Side-chain preferences of a nanobody directed at nucleoside 2-deoxyribosyltransferase

The target is nucleoside 2-deoxyribosyltransferase, an enzyme that transfers deoxyribose between nucleobases. Its site is a patch of helices and adjoining loops, and the binder is a nanobody (VHH).

Target sequence: MAVYLAGPDVFLPDPAGRAAALKSVCARHGLRGVSPLDALDGGDPAGWAALPEPLRIARRNEAHIAACAGLIANLTPFRGPSADVGTVFELGFMRALGRPVFGWSNAAQPFAARTLGFLGEAAAPDGQGGWRDGEGLLVEAFTLPAGGALADNLMVDGAVHASGGHLVVRDIRPASRWTDLAAFEHVVQLAAAALVL

Starting nanobody sequence: EVQLVESGGRLVRTGGSLRLSCAASGSNVILDRSGWFRQAPGKEREVVALIYNDKSYTWHADFVKGRFTISRDNAKNTVYLQMNSLKPEDTAVYYCAAYSSEVLKTYWGQGTQVTVSS

Residues are numbered sequentially along each chain, without an antibody numbering scheme. On the target, the site comprises M1 and the stretches A66 to A69, R95 to P100, H161 to G164 and L195 to L197. Nothing here has been measured; all structures and outcomes come from a structure prediction model. Each trial is made from, and compared with, the best design so far.

1. Y57->E scores far below the starting design. In CDR2 of the binder, Y57 rests against target A67, C68, A69 and R99, and with glutamate there the model finds no reliable placement for the nanobody. A negative charge might seem a good partner for the arginine, but it apparently cannot replace the ring on this largely nonpolar patch.

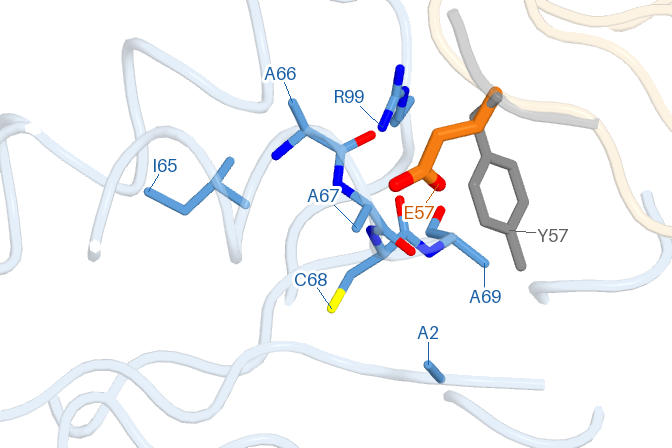
Y57->E laid onto the earlier pose, with the old side chain gray, the new one orange, and target residues including A67, C68, A69 and R99 blue. Here and below, any dashes link polar atoms that lie close in one sampled model; the description keeps to bonds found in a majority of the models.

2. Y57->S is also disfavored by the calculation. Serine keeps a hydroxyl but gives up the ring that covers target A67 to A69 and R99, and the modelled complex is again uncertain. In this background, losing the ring seems costly even without an added charge, and the starting design is retained.

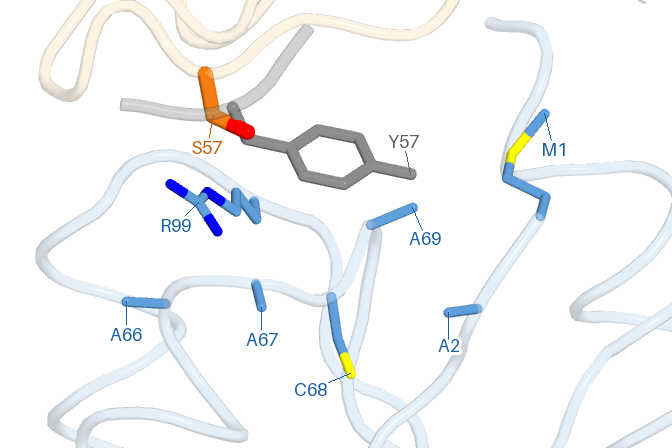
Y57->S superposed on the earlier pose, beside target A67, C68, A69 and R99.

3. D54->V/K55->D scores above the starting design, and both CDR2 swaps are carried forward. The salt bridge to target R99 passes from binder position 54 to position 55, where lysine had no steady contact, while V54 settles against target L97. Binder Y57 gains a hydrogen bond to the target A67 backbone, although binder L50 leaves target M1 and binder Y52 and S56 lose their hydrogen bonds to target A69 and R99, respectively. Adding hydrophobic contact while preserving the charge pair plausibly explains the gain, but neither swap is tested alone.

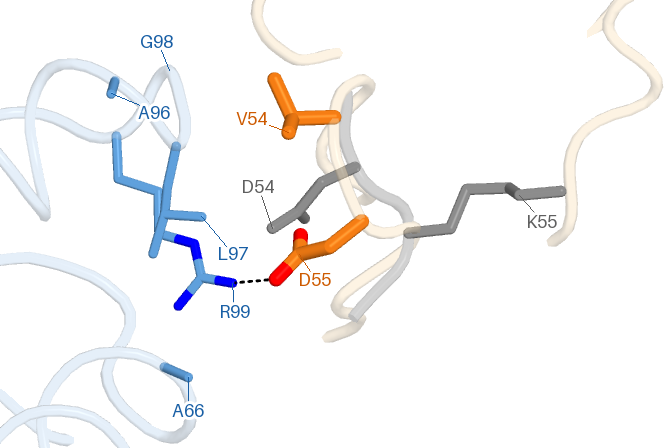
D54->V/K55->D near target A96, L97, G98 and R99.

4. The predicted effect of A97->L is strongly negative. At the base of CDR3, binder A97 only grazes target L197. The leucine brushes target V196 instead, and binder framework residue F37 loses its contact with target L197. The added bulk probably disturbs neighboring packing without supplying much of its own.

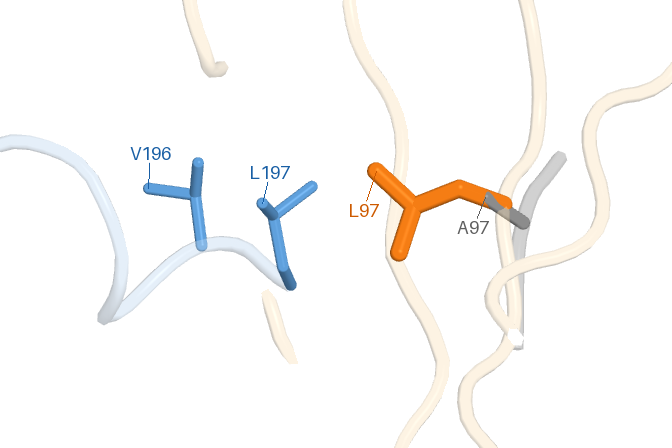
The binder swap A97->L next to target V196 and L197.

5. With Y99->Q, the design is less likely to bind, by the model. Binder Y99, in CDR3, hydrogen bonds to the backbone of target A162 and G164 and lies against S163, whereas glutamine contacts target L197. Binder R33 trades its backbone bond at target S163 for bonds at A194 and L195, and binder Y52 regains its bond to target A69. However, binder D32 loses its salt bridge with target R95, and binder F37 leaves target V196. The tyrosine thus appears to help position the wider interface.

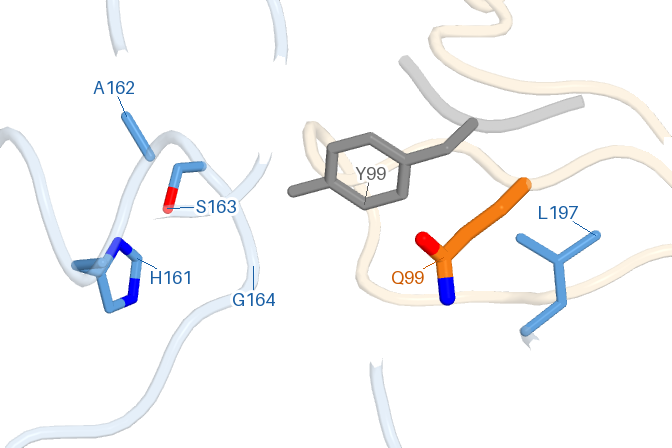
Y99->Q with target H161 to G164 and L197.

6. W59->F/S101->Y is far inferior by the score. Before the swaps, binder W59 in CDR2 covers target M1, and binder S101 in CDR3 hydrogen bonds to target R95 while touching A162. Afterward, no dependable arrangement is predicted. The smaller ring at 59 may cover less surface, or tyrosine at 101 may be too large, and the trial cannot separate these effects.

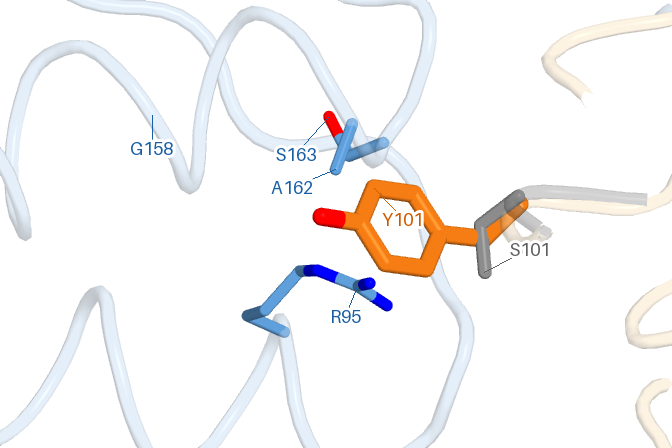
S101->Y laid onto the earlier pose, near target R95, A162 and S163.

7. The calculation strongly disfavors D32->Y. In CDR1, binder D32 forms a salt bridge with target R95 and sits against G98. Tyrosine preserves the G98 contact but cannot supply the charge, and the hydrogen bond from binder S101 to target R95 also disappears. This suggests that the aspartate both pairs with the arginine and holds it within reach of CDR3.

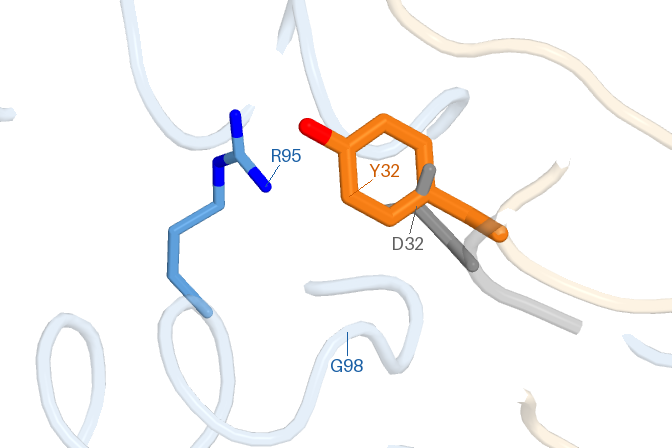
D32->Y beside target R95 and G98.

8. S101->V scores below the best design so far, still that of trial 3. Valine touches target A162 and S163 but has no hydroxyl for target R95, which also loses its salt bridge with binder D32. In CDR2, binder Y57 leaves target A67, while binder Y52 gains contacts with target A69 and P100, and binder V54 with target G98. These gains apparently fail to offset the lost polar network around R95.

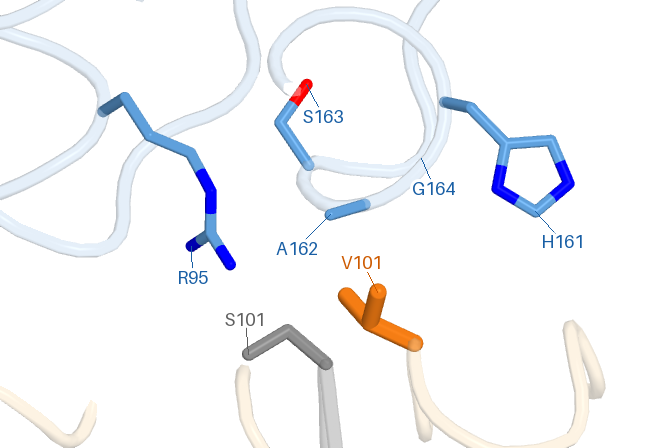
S101->V among target R95 and H161 to G164.

9. Y57->S, made this time alongside V54 and D55, is favored by the calculation and is kept. The tyrosine's contacts with target A67 to A69 disappear, but serine hydrogen bonds to target R99, and binder R33 gains a bond to the target G98 backbone. The same swap is disfavored in trial 2, so its value depends on the residues at 54 and 55. One possible reading is that V54 and D55 secure the loop well enough to make the ring dispensable.

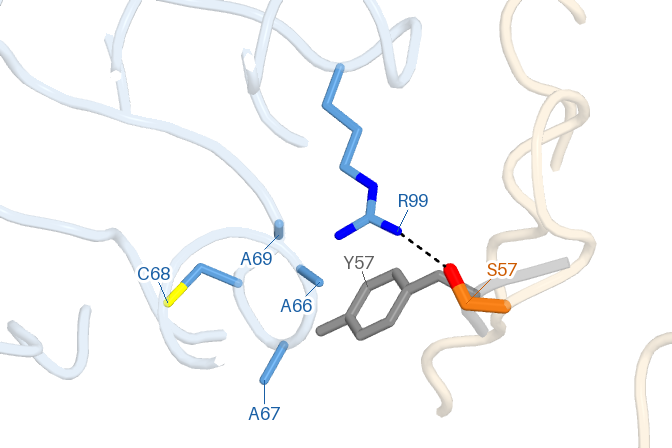
Y57->S with target A66 to A69 and R99.

10. A97->D has a large negative predicted effect. In place of the binder alanine's glancing contact with target L197, it brings a charge toward a hydrophobic patch, and the model cannot settle on a complex. Together with trial 4, this suggests that the position has little tolerance for side chains larger than alanine, whether nonpolar or charged.

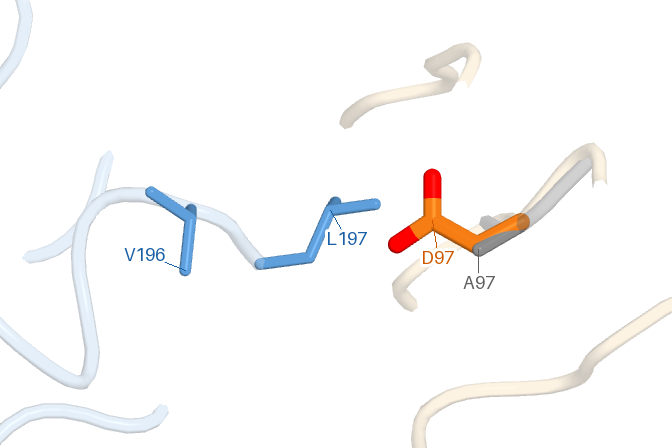
A97->D superposed on the earlier pose, next to target V196 and L197.

11. Y99->A scores far below the design from trial 9. Alanine has neither the hydroxyl to reach the backbone of target A162 and G164 nor the ring to cover S163 and G164, and the nanobody's placement becomes uncertain. Since glutamine is also disfavored, this surface seems to suit a flat ring with a polar tip.

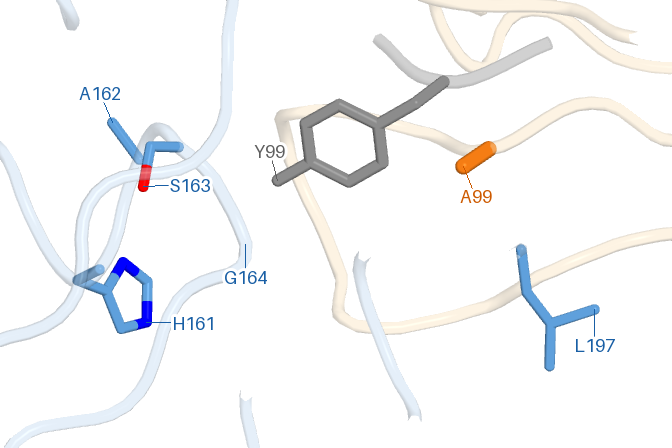
Y99->A facing target H161 to G164 and L197.

12. Y52->F/S57->H/L104->I is superior by the score and becomes the best design so far. Binder F52 contacts target A69 as well as R99, where the tyrosine reached only R99. Binder H57 exchanges the serine's hydrogen bond to target R99 for one to the A67 backbone, and its ring lies against both residues. In CDR3, I104 keeps the leucine's contacts with target H161 and A162, and elsewhere binder L50 returns to target M1. The contacts point to a closer fit of CDR2, though no individual swap can be credited.

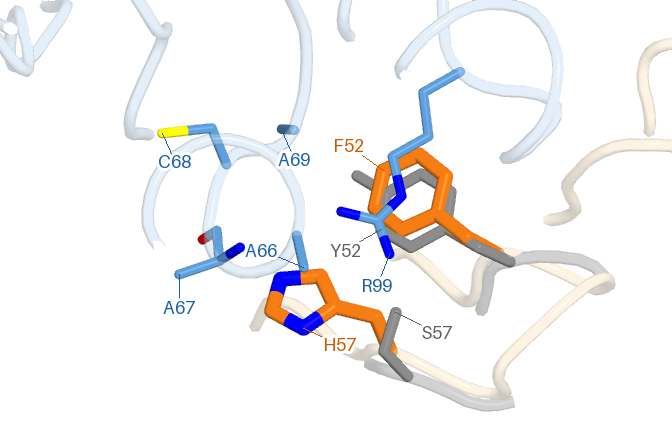
Y52->F/S57->H against target A66 to A69 and R99.

13. By the model, D55->G/H57->S is much less likely to bind. The swaps remove the binder's salt bridge to target R99 and the ring that lies against A67 and R99, leaving no reliable pose. Serine at 57 is accepted in trial 9, with D55 present, so suspicion falls on the lost charge or the flexibility of glycine, although the backgrounds differ.

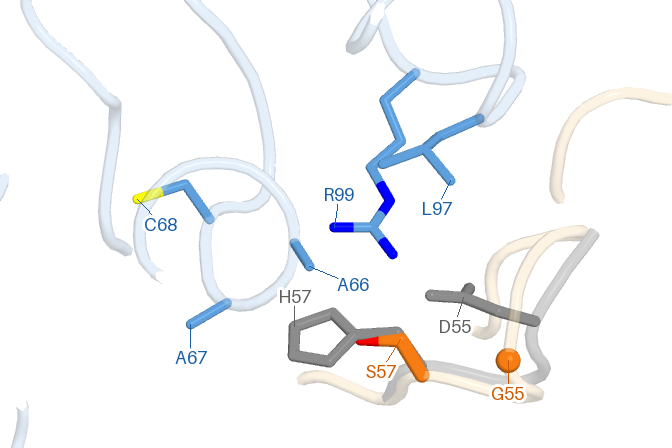
D55->G/H57->S laid onto the earlier pose, near target A67, L97 and R99.

14. D55->I/H57->E is heavily disfavored by the calculation. Binder I55 contacts target L97 instead of pairing with R99. Binder E57 touches target R99 without forming a salt bridge, and the histidine's bond to the target A67 backbone is lost. Unlike the move from 54 to 55, shifting the acid to 57 does not preserve the charge pair, presumably because the geometry is unsuitable.

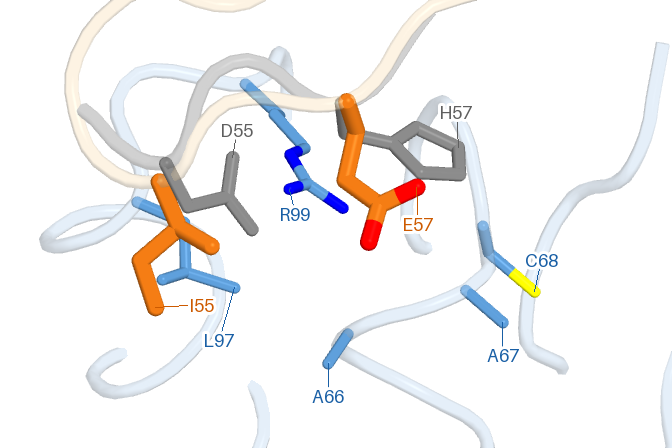
D55->I/H57->E with target A67, L97 and R99.

15. For D55->Y/Y99->H, the predicted effect is sharply negative. Tyrosine at binder position 55 offers no charge to target R99, and histidine at binder position 99 may be too short to reach the backbone of target A162 and G164. The modelled complex is too uncertain to show which change matters more.

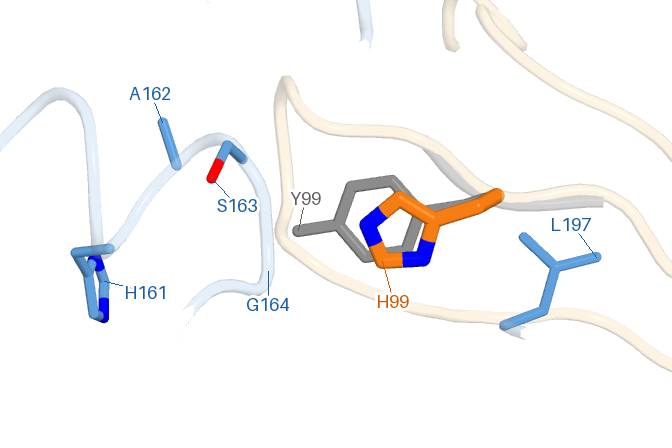
Y99->H superposed on the earlier pose, beside target H161 to G164.

16. I104->V scores about level with the best design so far, and isoleucine is retained. The shorter side chain still touches target H161 but no longer reaches A162. That contact seems to contribute little from this position, perhaps because binder Y99 and S101 already engage the same alanine.

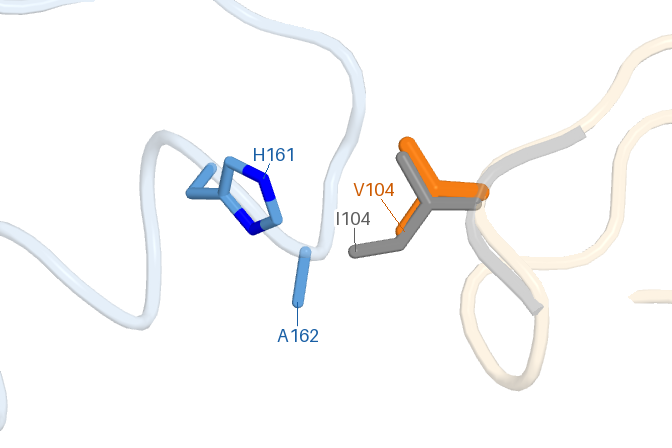
I104->V next to target H161 and A162.

17. D32->N/D55->G/H57->F falls far below the design from trial 12 in score. The binder loses the acids that pair with target R95 and R99, and the phenylalanine side chain cannot hydrogen bond to the target A67 backbone as histidine can. No trustworthy pose emerges. The result agrees with the other trials that remove these acids, but it isolates none of the swaps.

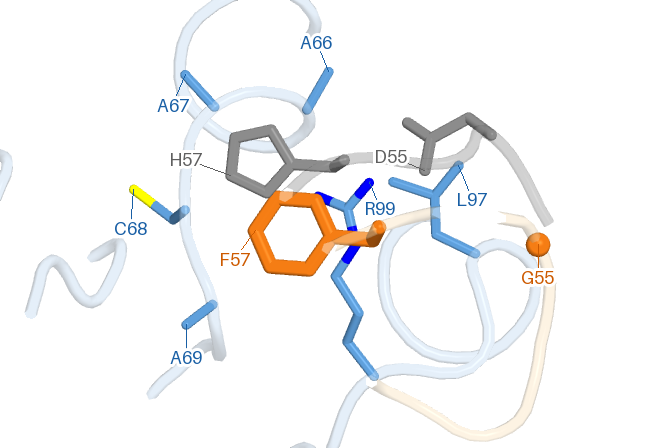
D55->G/H57->F near target A67, A69, L97 and R99.

18. R33->V/F52->W is greatly inferior by the score. In CDR1, binder R33 hydrogen bonds to the backbone of target G98 and S163 and lies along P100 and L197, a span that valine cannot cover. Tryptophan may also crowd the space that binder F52 fills beside target A69 and R99. With no reliable structure for the variant, either explanation remains open.

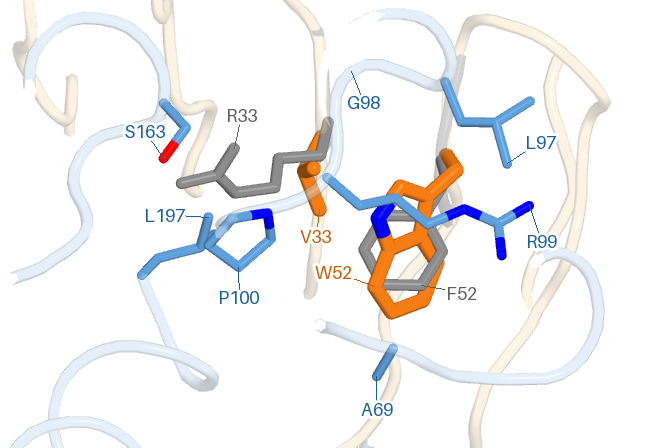
R33->V/F52->W laid onto the earlier pose, among target A69, G98, R99, P100, S163 and L197.

The best design overall is that of trial 12. It differs from the starting design by Y52->F/D54->V/K55->D/Y57->H/L104->I, scores far above it, and has a confidently predicted interface.

Final nanobody sequence: EVQLVESGGRLVRTGGSLRLSCAASGSNVILDRSGWFRQAPGKEREVVALIFNVDSHTWHADFVKGRFTISRDNAKNTVYLQMNSLKPEDTAVYYCAAYSSEVIKTYWGQGTQVTVSS

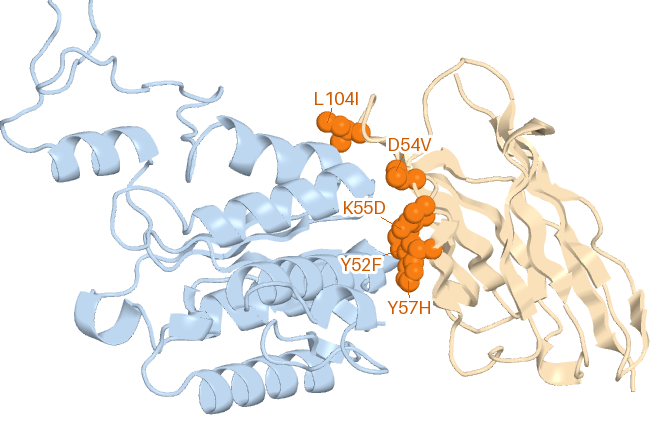
The final complex, with the target pale blue, the binder pale orange, and side chains that differ from the start shown as orange spheres.

Against this target, the predictions favor well-placed acids facing the arginines: binder D32, supported by the small hydroxyl side chain of S101, at target R95, and binder D55 at target R99. They also favor side chains that reach exposed target backbone, most clearly binder Y99 at target A162 and G164. Binder R33 and H57 play similar roles, although neither is isolated by a single swap, and the preference at 57 depends on its neighbors.

Nonpolar contacts complete the modelled interface. Binder F52 lies against target A69 and R99, binder V54 against target L97, and binder F37, V47, L50 and W59 over the patch formed by target M1, V196 and L197. At binder position 104, isoleucine and valine serve about equally beside target H161. The predictions argue against removing the binder's acids at 32 or 55, placing glutamate at 57, replacing the tyrosine at 99 or the serine at 101, and adding bulk or charge at 97.